The target was a DUF6247 family protein from Streptosporangiaceae.

Target sequence: MTAEPHDLIGVRTPEQIVESLKIDRTPRDIRACLPPADREYFDRDYRQAMVKATEELDLAPVNALLAHWWHVARMKATRGV

Starting nanobody (VHH), numbered sequentially along the chain: DVQLVESGGGLVQAGGSLRVSCAASGRIFLVVYMGWFRQAPGKEREFVAAIRNFLGPTYYADSVKGRFTISRDSAKNTVYLQMNSLKPEDTAVYYCAASLTHREDVVREPSAYNYWGQGTQVTVSS

A model of the two together, with the target as the first chain:
Amino acid sequence: MTAEPHDLIGVRTPEQIVESLKIDRTPRDIRACLPPADREYFDRDYRQAMVKATEELDLAPVNALLAHWWHVARMKATRGV
Amino acid sequence: DVQLVESGGGLVQAGGSLRVSCAASGRIFLVVYMGWFRQAPGKEREFVAAIRNFLGPTYYADSVKGRFTISRDSAKNTVYLQMNSLKPEDTAVYYCAASLTHREDVVREPSAYNYWGQGTQVTVSS
């Protein structure tokens, strides 16, 4: 078995990224679709949201953050530009 | 893409309070920072306050710290600027702005903001 190109972040085509995001929207999937420079910002935001969700026993902050980063990942893929 | 509409400006006596609002619509899921800037006649536009969407943090110009509070109502996609202990030098047109950048080191710079409202006049009488 050989590694497929999508195992290497940044080698996937914009079309492959957009299609993947229609199906999978886990934090891992979203992060993998971000340019490397954005992943540090994602990680900070995600950590803060998880702390708040834990303190308040409410996942709403996490869901809102993931929606934002989902749109960012999709925009960066289509605008690759 | 993103439309910003300010409201709540007006005339108020020195020492008084006023709250201005900024309603955001359009492709707002991409917005990272919402900010308030102000411009008095004959002066350059200056930073007042900003908030990072979702979980904060907030940022303030030194001239307004302790008197102004920026907040966000995520359900209404609206940002507020509560202005207390107003002074005549706070008189200006207040502009709402939105930024798509995740870089926090530039949130005080007008050039970091991609979208702007038309402004709302705040006048503080002495």

All structures and all effects of sequence changes were inferred by computation, and none was measured.

The F29Y/L30M/H102V variant was predicted to associate with the target less readily than the running best, here the starting design. In that design, F29 of CDR1 packed against target H71 and formed a backbone hydrogen bond with H68, while L30 lay against target H71, V72 and M75. H102 of CDR3 packed against target Y41, W69 and V72 and hydrogen-bonded to H68. Valine cannot form that side-chain bond, but the variant had no reliable pose in which to examine the loss.

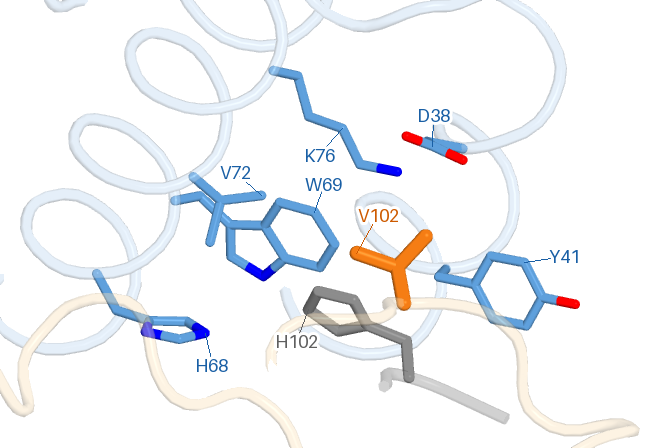
H102V beside target Y41, H68, W69 and V72, with the old side chain in gray, the new one in orange and target residues in blue. Dashes in these pictures mark polar contacts in a single prediction; a bond that most other predictions lack is treated as absent in the text.

Introducing F29H and R103I was predicted to lower binding sharply. F29H placed a more polar ring where phenylalanine had met target H71, and R103I removed a CDR3 charge that had only grazed target Y41. The complex could not be modelled with confidence, leaving the cause open.

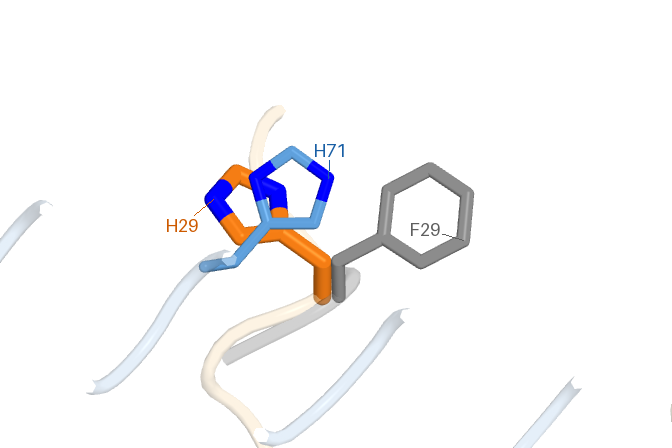
F29H near target H71, with the variant superimposed on the earlier design's pose.

Computed against the running best, H102G/R103Y/E109N was strongly negative for binding. Binder R103 had contributed little contact and E109 none that persisted, so removal of the H102 ring from target Y41, H68, W69 and V72 was the likeliest explanation. No dependable pose emerged to support this.

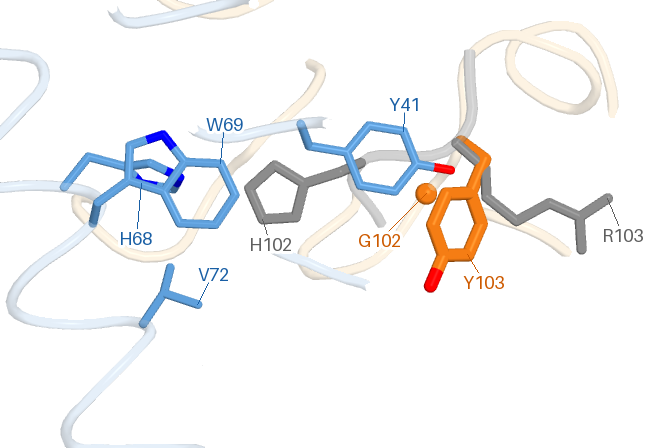
H102G and R103Y near target Y41, H68, W69 and V72, with the variant overlaid on the earlier design's pose.

The L30F/F54T variant was expected to associate far less readily than the running best. F54 of CDR2 had covered target A64, L65 and H68, a largely nonpolar patch that a small, polar threonine would probably fill poorly. L30F added bulk beside target H71, V72 and M75. The variant's placement was too uncertain to assign new contacts.

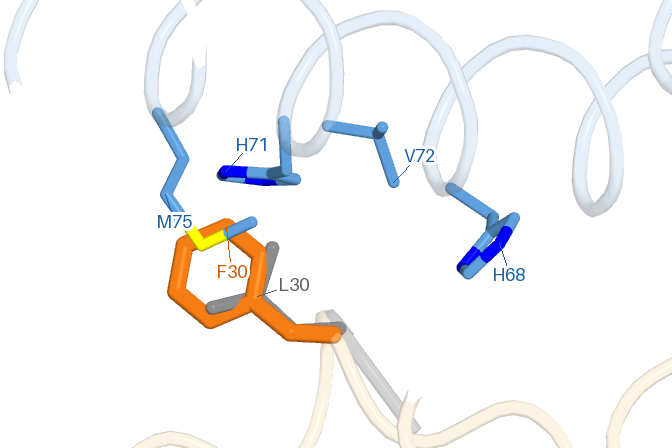
L30F with target H68, H71, V72 and M75.

Introducing P57N and E109R was predicted to raise binding substantially. Neither original residue had held a steady contact. Afterwards, N57 of CDR2 just brushed target Q48, R109 of CDR3 still had no stable partner, and the salt bridge from binder E104 to target R44 was gone. The contacts did not account for the gain. Replacing proline may have relaxed CDR2, or the charge reversal may have acted indirectly. Both substitutions were carried forward in the new running best.

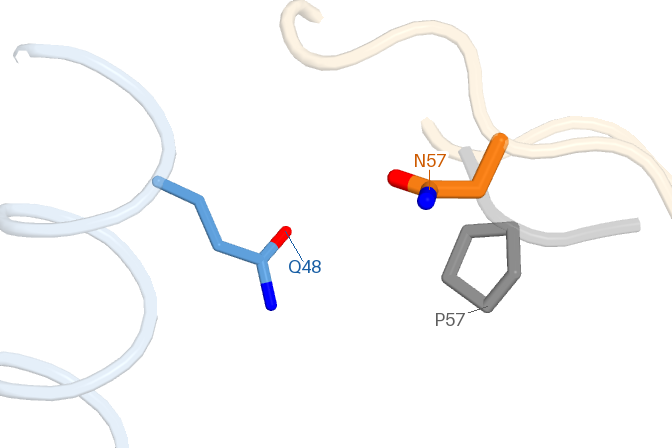
P57N beside target Q48.

In the computed comparison, R27I/R52M/H102Y was strongly negative for binding. R27I took a positive CDR1 charge away from target R79, which should have eased repulsion. However, R52M replaced a CDR2 salt bridge to target D45 with a glancing contact. Y102 still engaged target Y41, H68 and W69 and added a backbone hydrogen bond to R44, but lost V72, while binder L30 lost target H71 and V72. The missing salt bridge and the disturbed packing were both plausible causes.

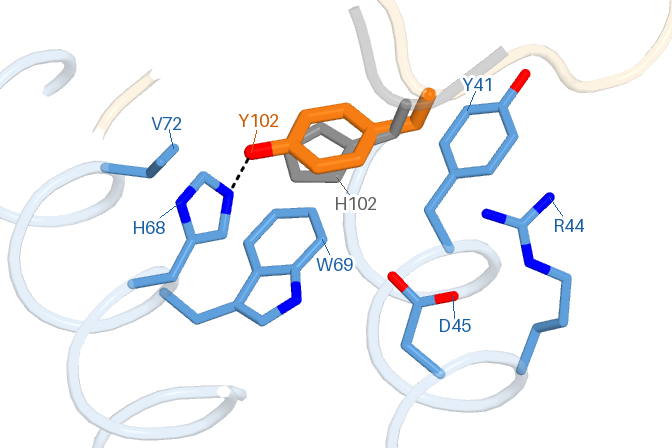
H102Y among target Y41, R44, D45, H68, W69 and V72.

The L30H/F54L/L55W variant was predicted to associate less readily than the running best. Binder H30 retained only target M75, and L54 kept target A64 and L65 but no longer reached H68. In CDR2, L55 had packed against target D45, Q48 and A49, and tryptophan extended this to K52 and L65. Elsewhere, binder H102 gained a backbone hydrogen bond to target R44, and binder R52 came near that same positive residue. The broader reach of W55 apparently did not offset the thinner packing at positions 30 and 54.

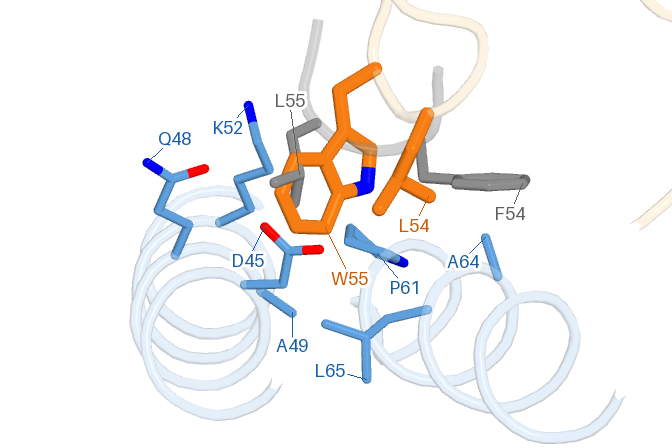
L55W and F54L with target D45, Q48, A49, K52, A64 and L65.

Introducing L55I and H102A was expected to reduce binding greatly. Isoleucine preserved hydrophobicity beside target D45, Q48 and A49, although it branches closer to the backbone. Alanine removed both the ring and the side-chain hydrogen bonding of binder H102, chemically the larger change. No trustworthy pose was obtained.

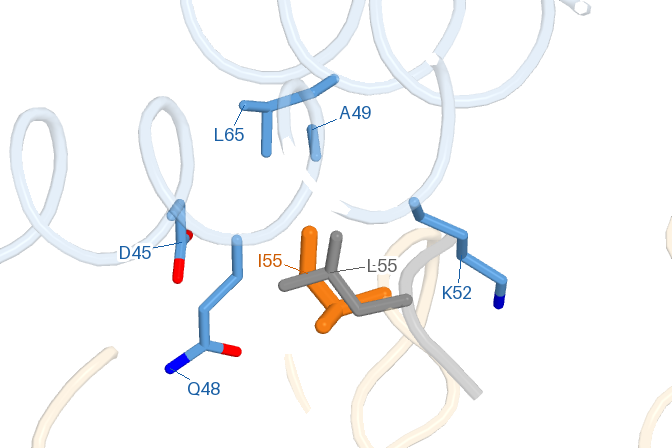
L55I near target D45, Q48, A49, K52 and L65.

Relative to the running best, the computed outcome of L30N/N57H was strongly negative. Binder N30, like H30 before it, kept target M75 but lost H71 and V72. H57 touched target Q48 as lightly as asparagine had. The visible change thus lay at position 30, suggesting that a polar side chain was a poor match for the surface around target V72.

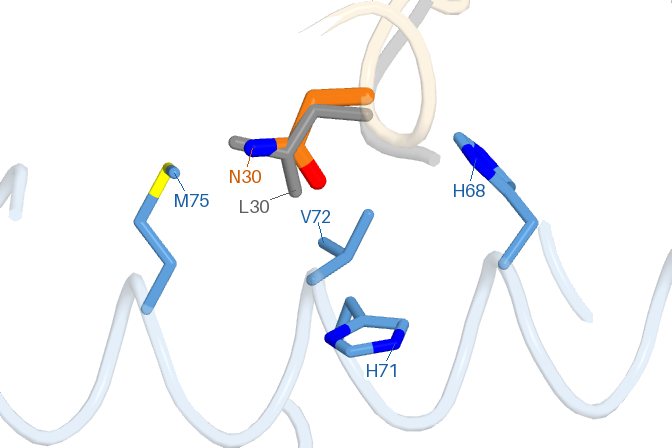
L30N with target H68, H71, V72 and M75.

The L55I/H102G variant was predicted to associate much less readily than the running best, and it had no well-defined pose. Glycine left no side chain to meet target Y41, W69 and V72. Because L55I again accompanied the loss of H102, its own effect remained unknown.

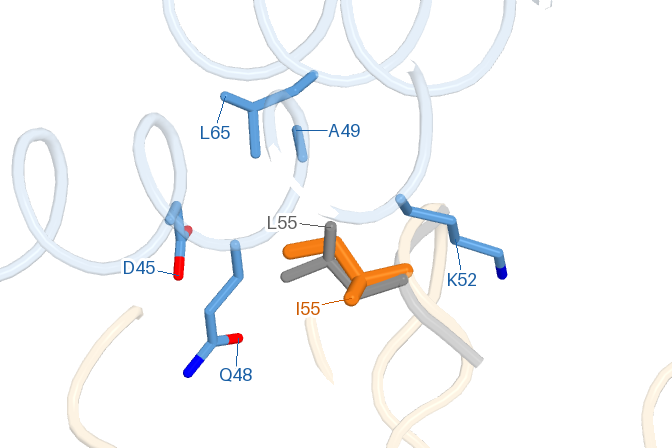
L55I alongside target D45, Q48, A49, K52 and L65.

Introducing F29L, R52K and F54Y was predicted to raise binding. Binder L29 preserved the packing against target H71 and the backbone hydrogen bond to H68, so neither required an aromatic ring. Binder K52 maintained the salt bridge to target D45, despite lying near the like charge of R44. Y54 covered target A64, L65 and H68 as phenylalanine had, and binder H102 gained a backbone hydrogen bond to target R44. These conservative changes may have refined the fit, but none could be credited alone. All were retained in the new running best.

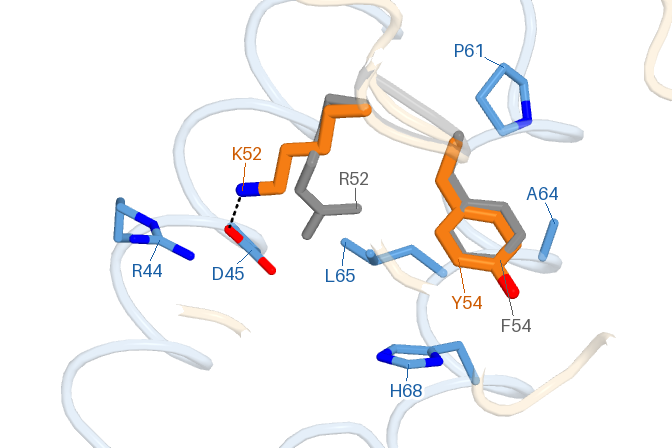
F54Y and R52K with target R44, D45, A64, L65 and H68.

Computed against this running best, L29V/N57Y/H102N was strongly unfavorable for binding. Binder V29 kept the contacts of leucine, and Y57 packed more fully against target Q48. N102 held target Y41, W69 and the backbone bond to R44, but lost V72 and the hydrogen bond to H68. Asparagine thus appeared an incomplete stand-in for the histidine ring.

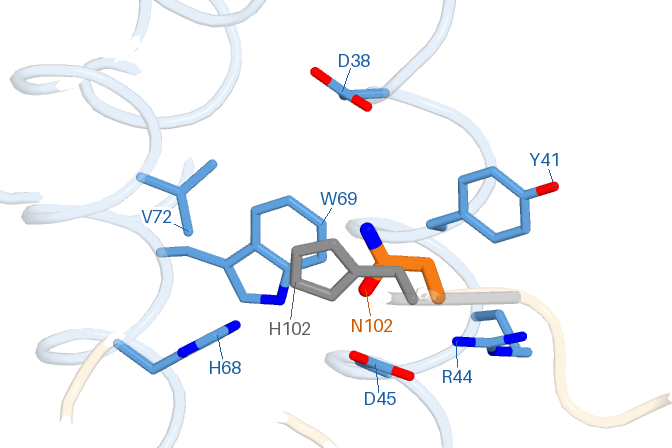
H102N among target Y41, R44, D45, H68, W69 and V72.

The K52P/N57H variant was expected to associate far less readily than the running best. Proline abolished the salt bridge to target D45 and may also have distorted CDR2, while H57 lost the faint contact with target Q48. Binder L55 gained target L65, but H102 lost V72. As with R52M, a large predicted decline accompanied removal of the positive charge at binder position 52.

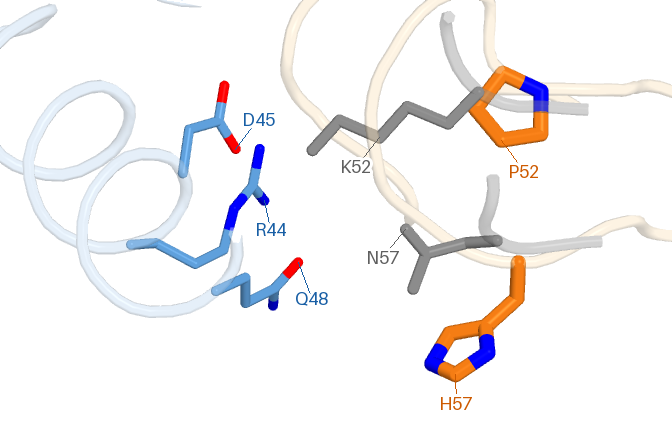
K52P and N57H near target R44, D45 and Q48.

Introducing Y54I, L55W and H102M was predicted to lower binding markedly. The variant gave up the rings on either side of target H68, at binder positions 54 and 102, and added bulk beside target Q48 and A49. Without a credible pose, these effects could not be separated.

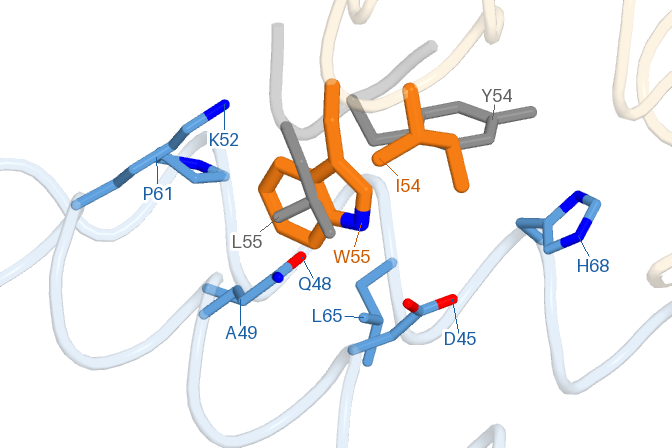
L55W and Y54I with target D45, Q48, A49, K52, L65 and H68.

The computed outcome of L29Q/H102S was strongly negative relative to the running best. Binder Q29 reproduced the contacts of leucine. S102 kept target Y41 and the backbone bond to R44, but lost W69, V72 and H68. Binder Y54 gained packing and a hydrogen bond with target D45, which apparently did not compensate for the smaller side chain at 102.

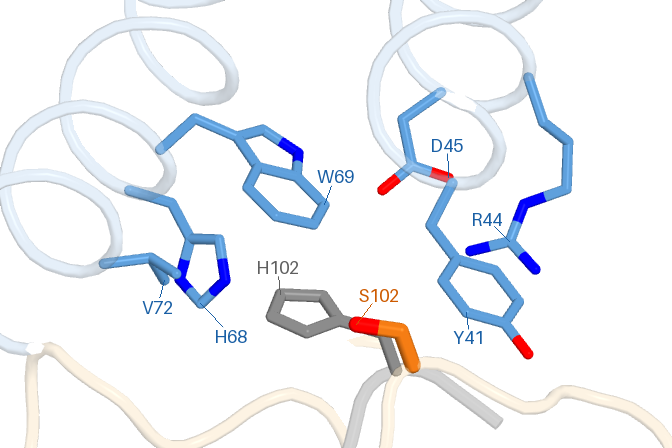
H102S among target Y41, R44, D45, H68, W69 and V72.

The Y54I/H102D variant was predicted to associate much less readily than the running best. Binder I54 still packed against target A64, L65 and H68. D102 retained target Y41, W69 and the backbone bond to R44, but lost V72 and H68 and placed a negative charge near target D38 and D45. Repulsion probably compounded the lost contacts.

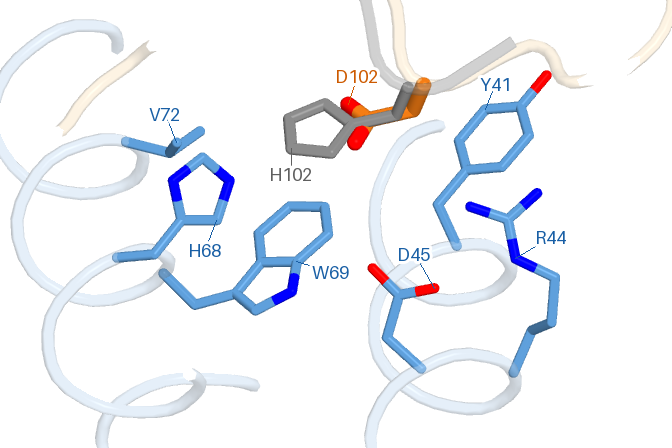
H102D with target Y41, R44, D45, H68, W69 and V72.

Introducing L55F and N57L was expected to lower binding. Binder F55 kept target Q48 and A49, left D45 and reached K52, P61 and L65, while L57 only skimmed Q48. Binder K52 gained a hydrogen bond to target Q48, but H102 lost target V72. The larger ring may have shifted the nanobody, and, as with L55W, wider contact came with no predicted gain.

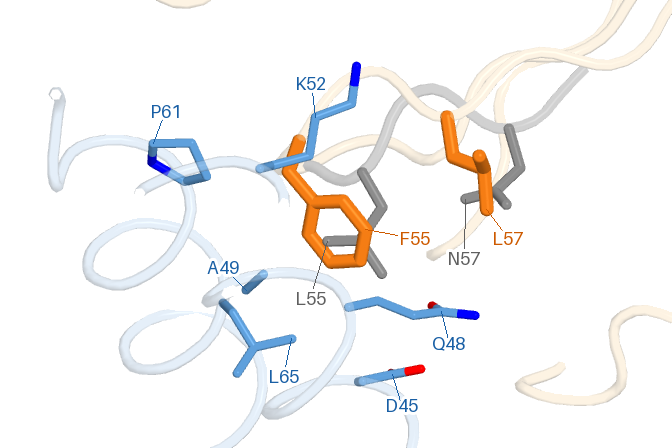
L55F and N57L with target D45, Q48, A49, K52, P61 and L65.

The best design overall carried F29L, R52K, F54Y, P57N and E109R. It was predicted to bind far better than the starting design, with moderate confidence in the modelled interface.

Final sequence: DVQLVESGGGLVQAGGSLRVSCAASGRILLVVYMGWFRQAPGKEREFVAAIKNYLGNTYYADSVKGRFTISRDSAKNTVYLQMNSLKPEDTAVYYCAASLTHREDVVRRPSAYNYWGQGTQVTVSS

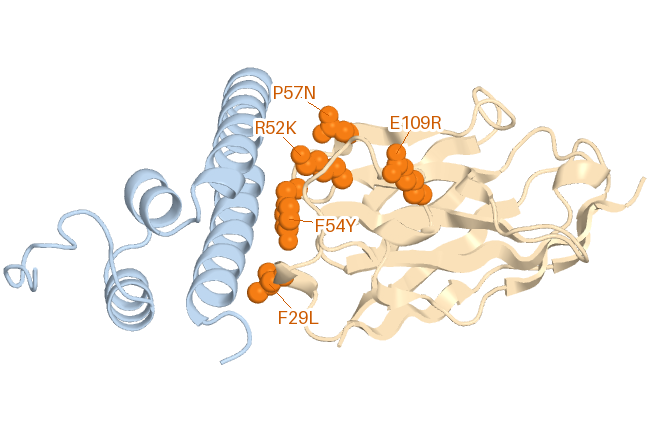
The final complex, with the target in pale blue, the binder in pale orange and side chains that differ from the start as orange spheres.

Although no substitution was tested alone, the predictions favored a consistent arrangement on the target's helices. They favored histidine at binder position 102, packed against target Y41, W69 and V72 and hydrogen-bonded to H68. Every variant that replaced it fared worse. They also favored leucine at 30 against target H71 and V72, lysine or arginine at 52 for target D45, an aromatic ring at 54 over target A64, L65 and H68, and leucine at 55 beside target Q48 and A49. Position 29 kept its contacts with target H68 and H71 across several side chains, with leucine in the best design. N57 and R109 were favored as a pair, despite little direct contact. The changes to avoid, on these predictions, were polar residues at 30, loss of the charge at 52, bulky rings at 55, and small or acidic residues at 102.